# Mutating a nanobody against a colicin D immunity domain protein

The target is a colicin D immunity protein domain-containing protein from Denitrovibrio.

Target sequence: MDVFDKMLKEAIRAARDEDLPDSVLEQIKYIYDNKTKFTDISLIDELVERLEDYEPFADVGCGNESYSTADVKRAVENILSR

Starting nanobody sequence: QVQLQESGGGLVQPGGSLRLSCAASGSISSNNFMGWYRQAPGKQREPVAISLTKDLKDYAEPVKGRFTISRDNAQNKVYLQMNSLKPEDTAVYYCWLFQIKHRKDSWGQGTQVTVSS

Here is the predicted structure of the unmutated complex.
């Protein structure tokens, strides 16, 4: 399973279980469908990391190392801007 | 509104095979996923097989190598070929459709699969 496959699987889980917005999921599906255009794999790895630990309502200052919706959106924007 | 209709369930002996079919109708967006869940008596509904893309399928560990999911996008149908069936595969099998737009799950009414000698 390559990193794009993992990206798509984690994004779907996040959308179903953790309320990842449908607009973000659509952008991630676009990245997946056009993966030959997105050659900077380190950016894909970063998005996967944030999806794996995604919590839309993460508590600040509780030792929680989760990523918010904004963190995931920024990772997606970094991919799409290149 | 999406409707899902399963067929192909039934009673089969251990080691036997069944092929489940599910037809989807209604307002279905182009970005969607289809698959199969199952629920045994006294257990929670669990994923069995999901067709994420034409080339990417996700199988639960207990069914790997025995079950095969396939999808006919032209007819909006998904199939589950179940081989080497075991008594622990006995469950109601539910067709599942997930639409990216609005993150919407849709479920069939279920079809009973019973594996017994």
């Amino acid at each position: 399973m390559d990193v794009f496959d993992k990206m798509l699987k984690e994004a779907i889980r996040a959308a179903r279980d953790e309320d990842l917005p449908d607009s973000v999921l659509e952008q991630i599906k676009y990245i997946y469908d056009n993966k030959t255009k997105f050659t900077d794999i380190s950016l894909i790895d970063e998005l996967v990391e944030r999806l794996e630990d995604y919590e839309p309502f993460a508590d600040v200052g509780c030792g929680n190392e989760s990523y918010s919706t904004a963190d995931v959106k920024r990772a997606v924007e970094n991919i799409l801007s290149r | 509104q999406v409707q899902l209709q399963e067929s192909g369930g039934g009673l089969v002996q251990p080691g036997g095979s069944l092929r489940l079919s599910c037809a989807a109708s209604g307002s279905i967006s182009s970005n969607n996923f289809m698959g199969w869940y199952r629920q045994a008596p006294g257990k929670q509904r669990e994923p069995v097989a999901i067709s994420l893309t034409k080339d990417l399928k996700d199988y639960a560990e207990p069914v790997k190598g025995r079950f095969t999911i396939s999808r006919d996008n032209a007819q909006n149908k998904v199939y589950l070929q179940m081989n080497s069936l075991k008594p622990e595969d006995t469950a109601v099998y539910y067709c599942w459709l997930f639409q990216i737009k609005h993150r919407k799950d849709s479920w069939g009414q279920g079809t009973q699969v019973t594996v017994s000698s």

All structures and binding changes here are computed predictions rather than measurements.

Mutant 1. The starting nanobody is the first template, the best design so far against which a mutant is judged. Numbered sequentially along the chain, its CDR3 takes F to Y at position 98, I to L at 100 and R to G at 103. F98 rests on target R16, and I100 on target L25 and K29. R103 touches target A15 and D22, forms a salt bridge with D19 and hydrogen bonds to the backbone of L20. If these mutations are introduced, binding is predicted to stay about the same. Y98 now hydrogen bonds to target D22 and meets L25, and L100 adds target E26, but G103 gives up nearly all the arginine's contacts. Gains and losses may cancel, and the template is unchanged.

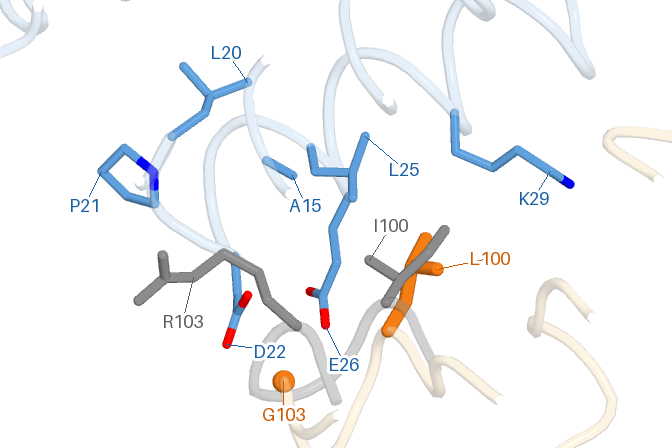
I to L at 100 and R to G at 103, with old side chains gray, new ones orange, and target residues including A15, D22, L25 and K29 blue. In every panel, a dashed line is a polar contact in that particular model; the text goes by what most predictions agree on, which may be fewer bonds.

Mutant 2. The mutations are T to P at position 53 and D to S at 58 in CDR2, with F to R at 98. T53 lies against target Y32, D58 forms a salt bridge with target K9, and F98 contacts target R16. Scored against the target, this mutant shows a large loss in predicted affinity and is dropped. The model cannot place it reliably, plausibly because a charge pair is gone and a new positive charge sits beside target R16.

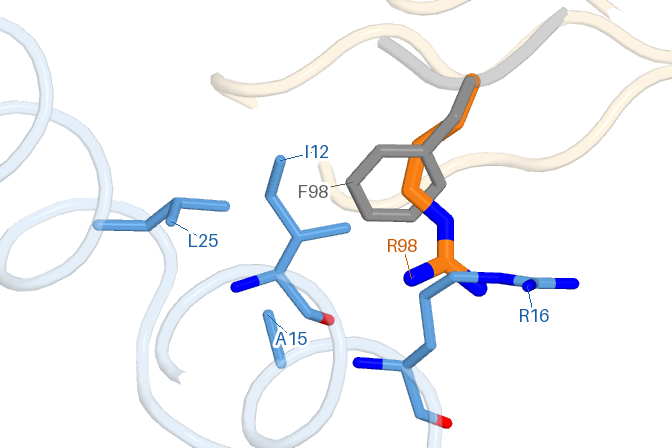
F to R at 98, laid onto the template's pose, with target I12, A15, R16 and L25.

Mutant 3. This mutant combines L to I at position 52 in CDR2 with F to Y at 98 and K to G at 101 in CDR3. L52 touches target K9, F98 touches target R16, and K101 only grazes target D22 and E26. Predicted recognition of the target improves, and the mutant becomes the template. I52 spans L8, K9 and I12 on a target helix. Y98 meets target L25, and both Y98 and the G101 backbone hydrogen bond to target D22. Wider hydrophobic contact and the new hydrogen bonds probably outweigh the contacts lost at target R16, though no single mutation can take the credit.

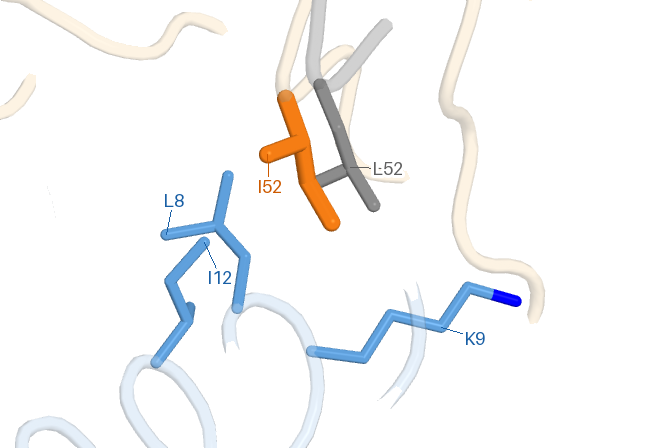
L to I at 52, with target L8, K9 and I12.

Mutant 4. CDR3 takes H to A at position 102, R to G at 103 and D to L at 105. In the template, the H102 backbone hydrogen bonds to target D22, R103 leans on that same residue, and D105 has no stable partner. With these mutations, predicted affinity rises, and all three are carried forward. A102 and G103 hardly reach the target, but L105 lies against target R16. Binder W96 regains its contact with that arginine, and framework Y37 hydrogen bonds to target R16 and D17. The gain may come from enclosing the arginine, whose long hydrocarbon stem suits nonpolar neighbors.

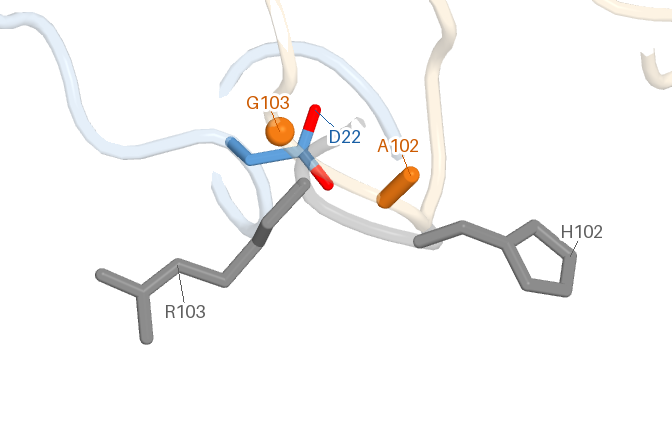
H to A at 102 and R to G at 103, with target D22.

Mutant 5. Next come I to L at position 50 in CDR2, D to K at 58 and I to S at 100. I50 contacts target I12, D58 pairs with target K9, and I100 covers target L25, E26 and K29. If these mutations are made, binding is expected to weaken sharply, so the template stays. No dependable bound structure emerges. Lysine probably repels target K9, and serine is likely too small and polar to cover target L25.

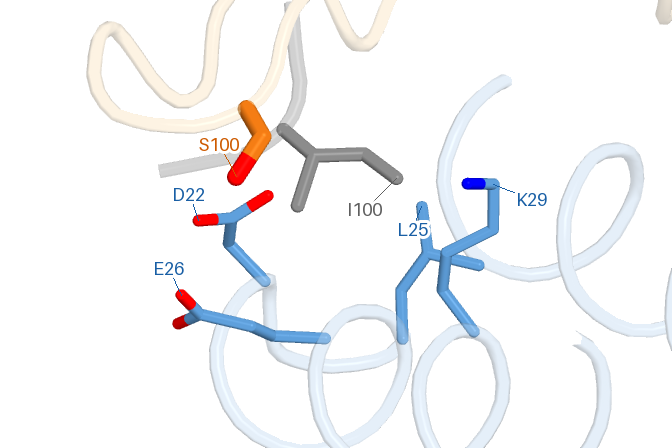
I to S at 100, laid onto the template's pose, with target D22, L25, E26 and K29.

Mutant 6. Here I to L at position 52 joins A to L at 102 and G to S at 103. I52 touches target L8, K9 and I12, while A102 and G103 only brush target D22. The computed result is a large loss in affinity, and the template is kept. L52 no longer reaches target L8, L102 gains nothing, and S103 settles against target D22. These small shifts hardly explain so large a loss, which may also involve the shape of CDR3.

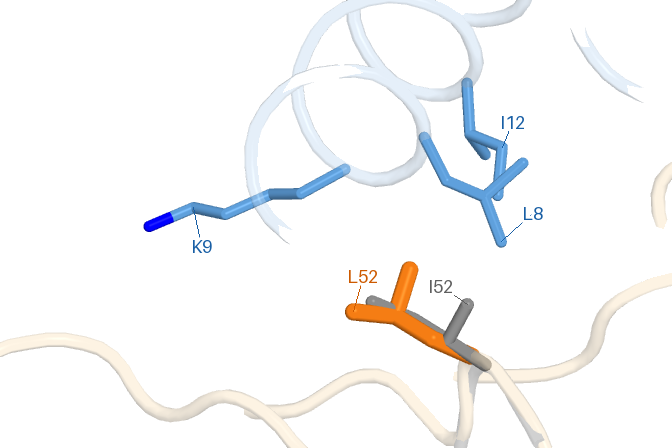
I to L at 52, with target L8, K9 and I12.

Mutant 7. The mutations are F to A at position 33 in CDR1, D to Y at 58 and G to P at 103. F33 bridges target I12 and K29, D58 pairs with target K9, and G103 skims target D22. Modelled recognition is far poorer than in the template, which stands. The binding mode is uncertain, but alanine could leave a cavity, tyrosine lacks the charge for a salt bridge, and proline may distort the loop.

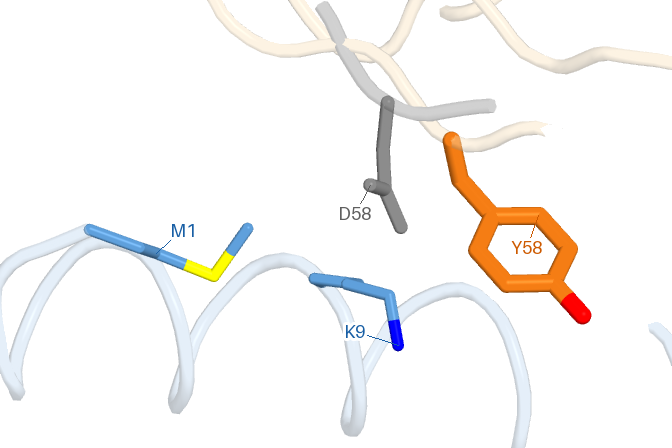
D to Y at 58, with target M1 and K9.

Mutant 8. This mutant carries D to F at position 58, I to L at 100 and G to Q at 103. D58 holds the salt bridge to target K9, I100 covers target L25, E26 and K29, and G103 scarcely meets target D22. With these mutations, predicted affinity falls steeply, and none is kept. F58 touches target M1 and K9, L100 keeps the isoleucine's partners, Q103 contacts target D22, and binder T53 leaves target Y32. Losing the salt bridge, the glycine or both is the likely cause.

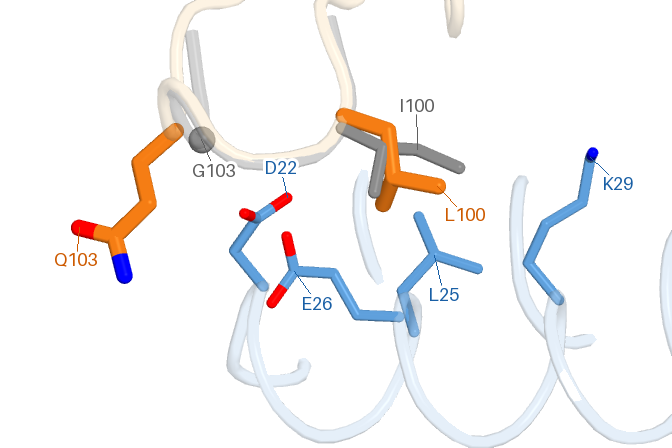
I to L at 100 and G to Q at 103, with target D22, L25, E26 and K29.

Mutant 9. The only mutation is G to I at position 103, where glycine just grazes target D22. If isoleucine is introduced, binding is predicted to weaken greatly, so glycine stays. I103 finds no stable partner, and contacts do not explain the result. Although earlier templates accommodate arginine here, the present loop may need a backbone shape that glycine adopts easily and a branched residue resists.

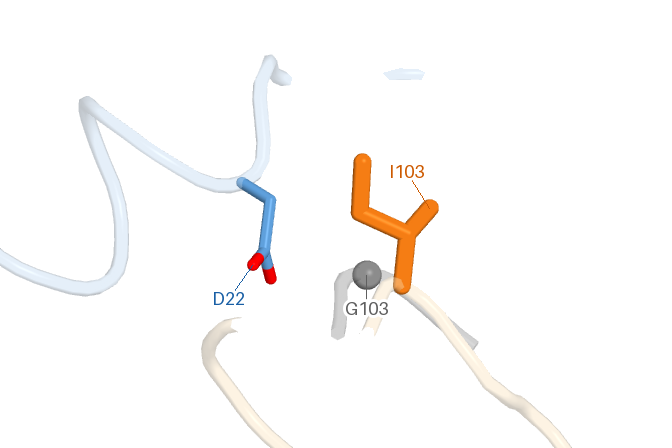
G to I at 103, with target D22.

Mutant 10. The binder takes L to S at position 56 in CDR2, D to S at 58 and L to I at 105. The old residues contact target D5, K9 and R16, respectively. Scored against the target, the mutant shows a large loss in predicted affinity and is set aside. It has no reliable placement. The two serines probably strip packing and charge pairing from CDR2, while the effect of I105 cannot be separated.

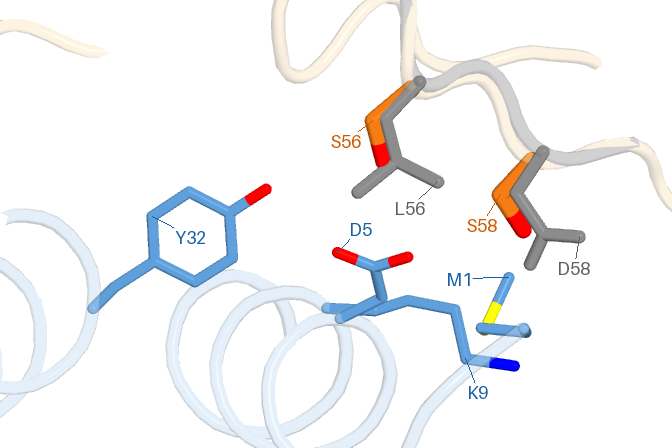
L to S at 56 and D to S at 58, laid onto the template's pose, with target M1, D5, K9 and Y32.

Mutant 11. The mutations are N to G at position 31 in CDR1, Y to F at 98 and I to F at 100. N31 hydrogen bonds to target K29, Y98 bonds to target D22 while touching A15 and L25, and I100 covers target L25, E26 and K29. Predicted recognition is much poorer than in the template, which is retained. The model settles on no clear complex. Two hydrogen-bonding groups are removed, and a rigid ring at 100 may fit badly against the target helix.

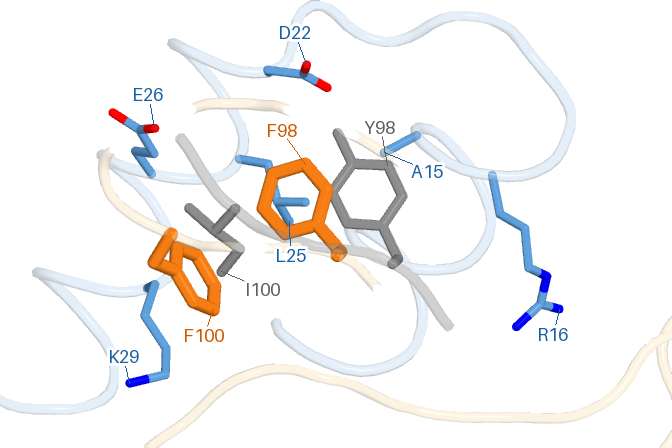
Y to F at 98 and I to F at 100, with target A15, R16, D22, L25, E26 and K29.

Mutant 12. Now I to L at position 100 is made alone, where isoleucine covers target L25, E26 and K29. With leucine, computed affinity rises, and this mutant becomes the template. L100 touches the same residues, and binder N31 loses its hydrogen bond to target K29, so the contacts do not account for the gain. Leucine branches farther from the backbone and may simply fit better. The same mutation appears in mutants 1 and 8, a reminder that a combined result says little about each part.

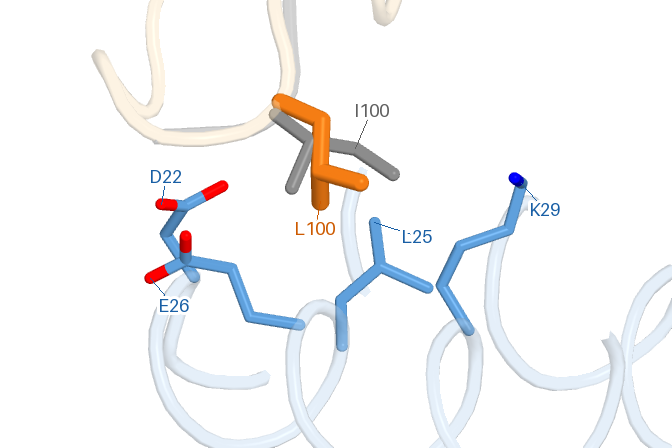
I to L at 100, with target D22, L25, E26 and K29.

Mutant 13. This mutant combines F to I at position 33 with W to E at 96 and G to I at 103 in CDR3. F33 contacts target I12 and K29, W96 lies against target R16, and G103 brushes target D22. If these mutations are introduced, binding is expected to weaken severely, and the template stays. No trustworthy pose is found. I103 is already costly alone in mutant 9, and removing two aromatic rings probably adds to the damage, even though glutamate could in principle pair with target R16.

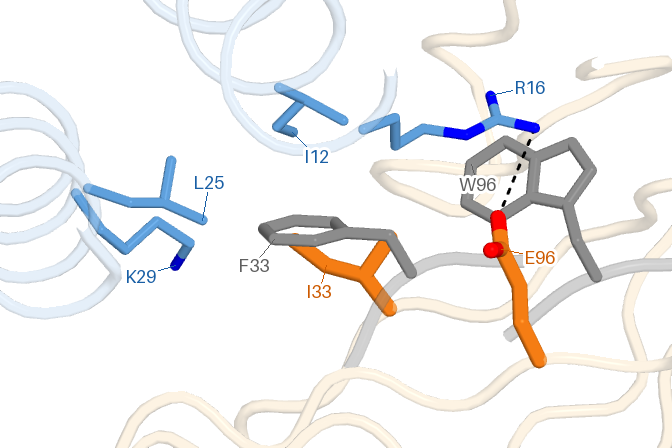
F to I at 33 and W to E at 96, with target I12, R16, L25 and K29.

Mutant 14. CDR1 takes S to D at position 30 and N to D at 32, and CDR2 takes K to P at 54. None of the old residues touches the target consistently. The computed result is a gain in affinity, and all three enter the template. The new residues make no stable contact either, but binder N31 regains its hydrogen bond to target K29, and binder F33 extends to target L8 and L25. The effect seems indirect, perhaps through loop shapes that position these neighbors better.

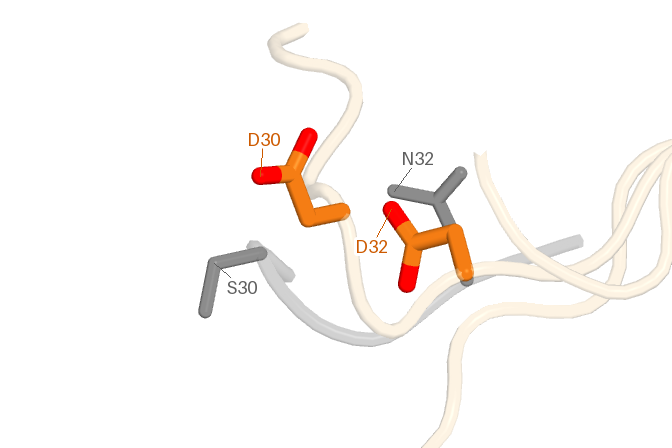
S to D at 30 and N to D at 32, with the old binder laid onto the new pose and no target residue close enough to draw.

Mutant 15. The single mutation is G to N at position 101, where the glycine backbone hydrogen bonds to target D22. Modelled recognition is poorer than in the template, so glycine is kept. N101 only grazes target E26, and neither it nor binder Y98 bonds to target D22. Binder W107 picks up a contact with target R16, evidently too little to compensate. A side chain here probably shifts the loop, which fits the original lysine also lacking the backbone bond.

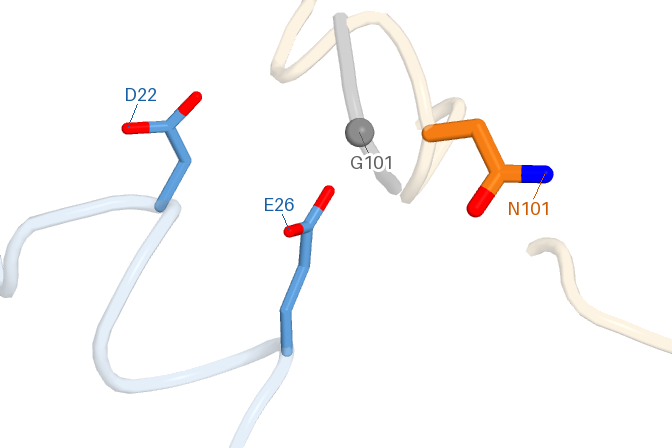
G to N at 101, with target D22 and E26.

Mutant 16. CDR3 takes W to N at position 96, Y to R at 98 and L to K at 100. W96 touches target I12 and R16, Y98 meets target A15 and L25 and bonds to D22, and L100 covers target L25, E26 and K29. With these mutations, predicted affinity falls sharply, and the template is unchanged. The model cannot place the binder with confidence. Polar residues likely cover this nonpolar patch poorly, and the new positive charges may repel target R16 and K29.

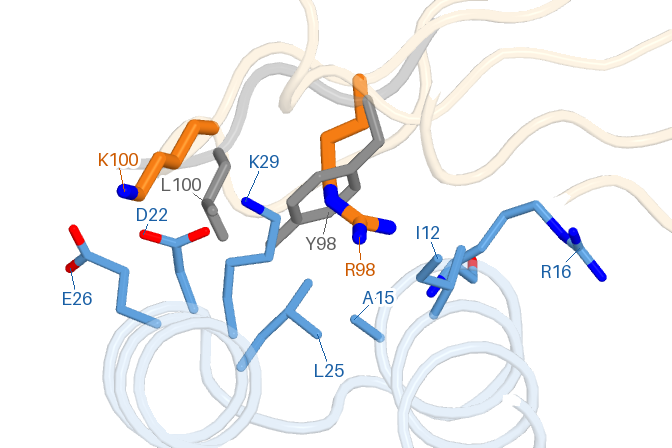
Y to R at 98 and L to K at 100, laid onto the template's pose, with target residues including R16, D22, L25 and K29.

Mutant 17. The mutation is L to Q at position 100, where leucine rests on target L25, E26 and K29. If glutamine is introduced, binding is predicted to weaken greatly, so leucine stays. No convincing complex forms in the model. Glutamine is similar in size but polar, which suggests that this position needs a hydrophobic surface against target L25 and the hydrocarbon stems of its charged neighbors.

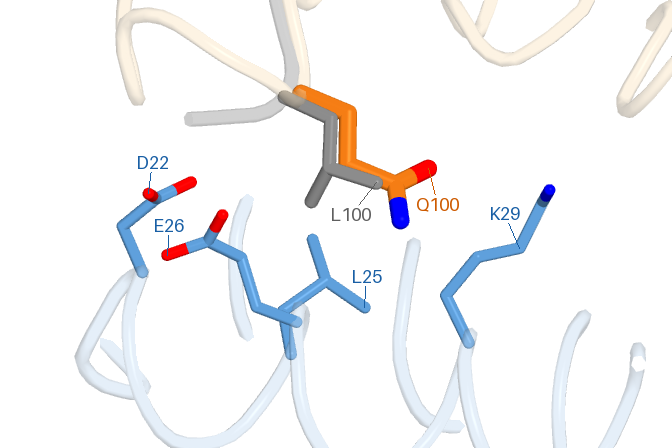
L to Q at 100, laid onto the template's pose, with target D22, L25, E26 and K29.

Mutant 18. CDR2 takes I to F at position 50, I to L at 52 and L to K at 56. I50 contacts target I12, I52 spans target L8, K9 and I12, and L56 leans on target D5. Scored against the target, the mutant shows a large loss in predicted affinity and is dropped. Its pose is unresolved. Phenylalanine may crowd target I12, and leucine may miss target L8 as in mutant 6. Lysine could pair with target D5 but would also lie near target K9.

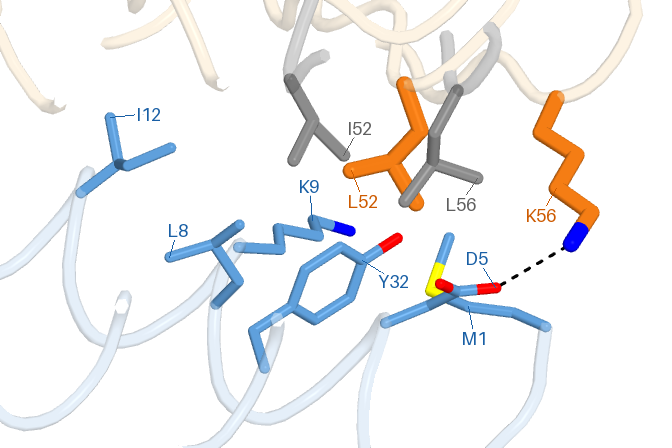
I to L at 52 and L to K at 56, with target M1, D5, L8, K9, I12 and Y32.

The best design overall is mutant 14, which also carries the mutations of mutants 3, 4 and 12. It is predicted to bind far better than the starting nanobody, and its interface is modelled with confidence.

Final sequence: QVQLQESGGGLVQPGGSLRLSCAASGSISDNDFMGWYRQAPGKQREPVAISITPDLKDYAEPVKGRFTISRDNAQNKVYLQMNSLKPEDTAVYYCWLYQLGAGKLSWGQGTQVTVSS

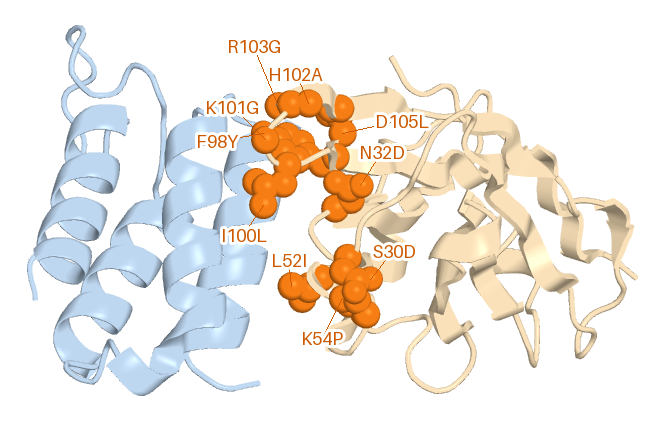
The whole final complex, with the target pale blue, the binder pale orange and the side chains that differ from the start as orange spheres.

The predictions favor a binder that covers the target's helical patch of L8, I12, A15 and L25 with well-fitted hydrophobic side chains. That means aromatic rings at binder positions 33, 96 and 98, isoleucines at 50 and 52, and leucine at 100. The evidence is most direct at 100, where leucine outperforms isoleucine and glutamine does far worse. The other preferences in this group rest on combined mutations.

Around that patch, the predictions favor a partner for each of the main charged residues. Binder D58 pairs with target K9, binder Y98 and the G101 backbone bond to target D22, and binder N31 bonds to target K29. Binder Y37, W96 and L105 surround target R16. Residues with little contact also appear to matter, with glycine favored at 103, and D30, D32 and P54 favored as a set.

The predictions argue against small or polar replacements in the hydrophobic center, new positive charges near target K9, R16 or K29, and side chains at binder positions 101 and 103 in the final loop. They also favor keeping binder D58, since every mutant lacking it does far worse, although always alongside other mutations.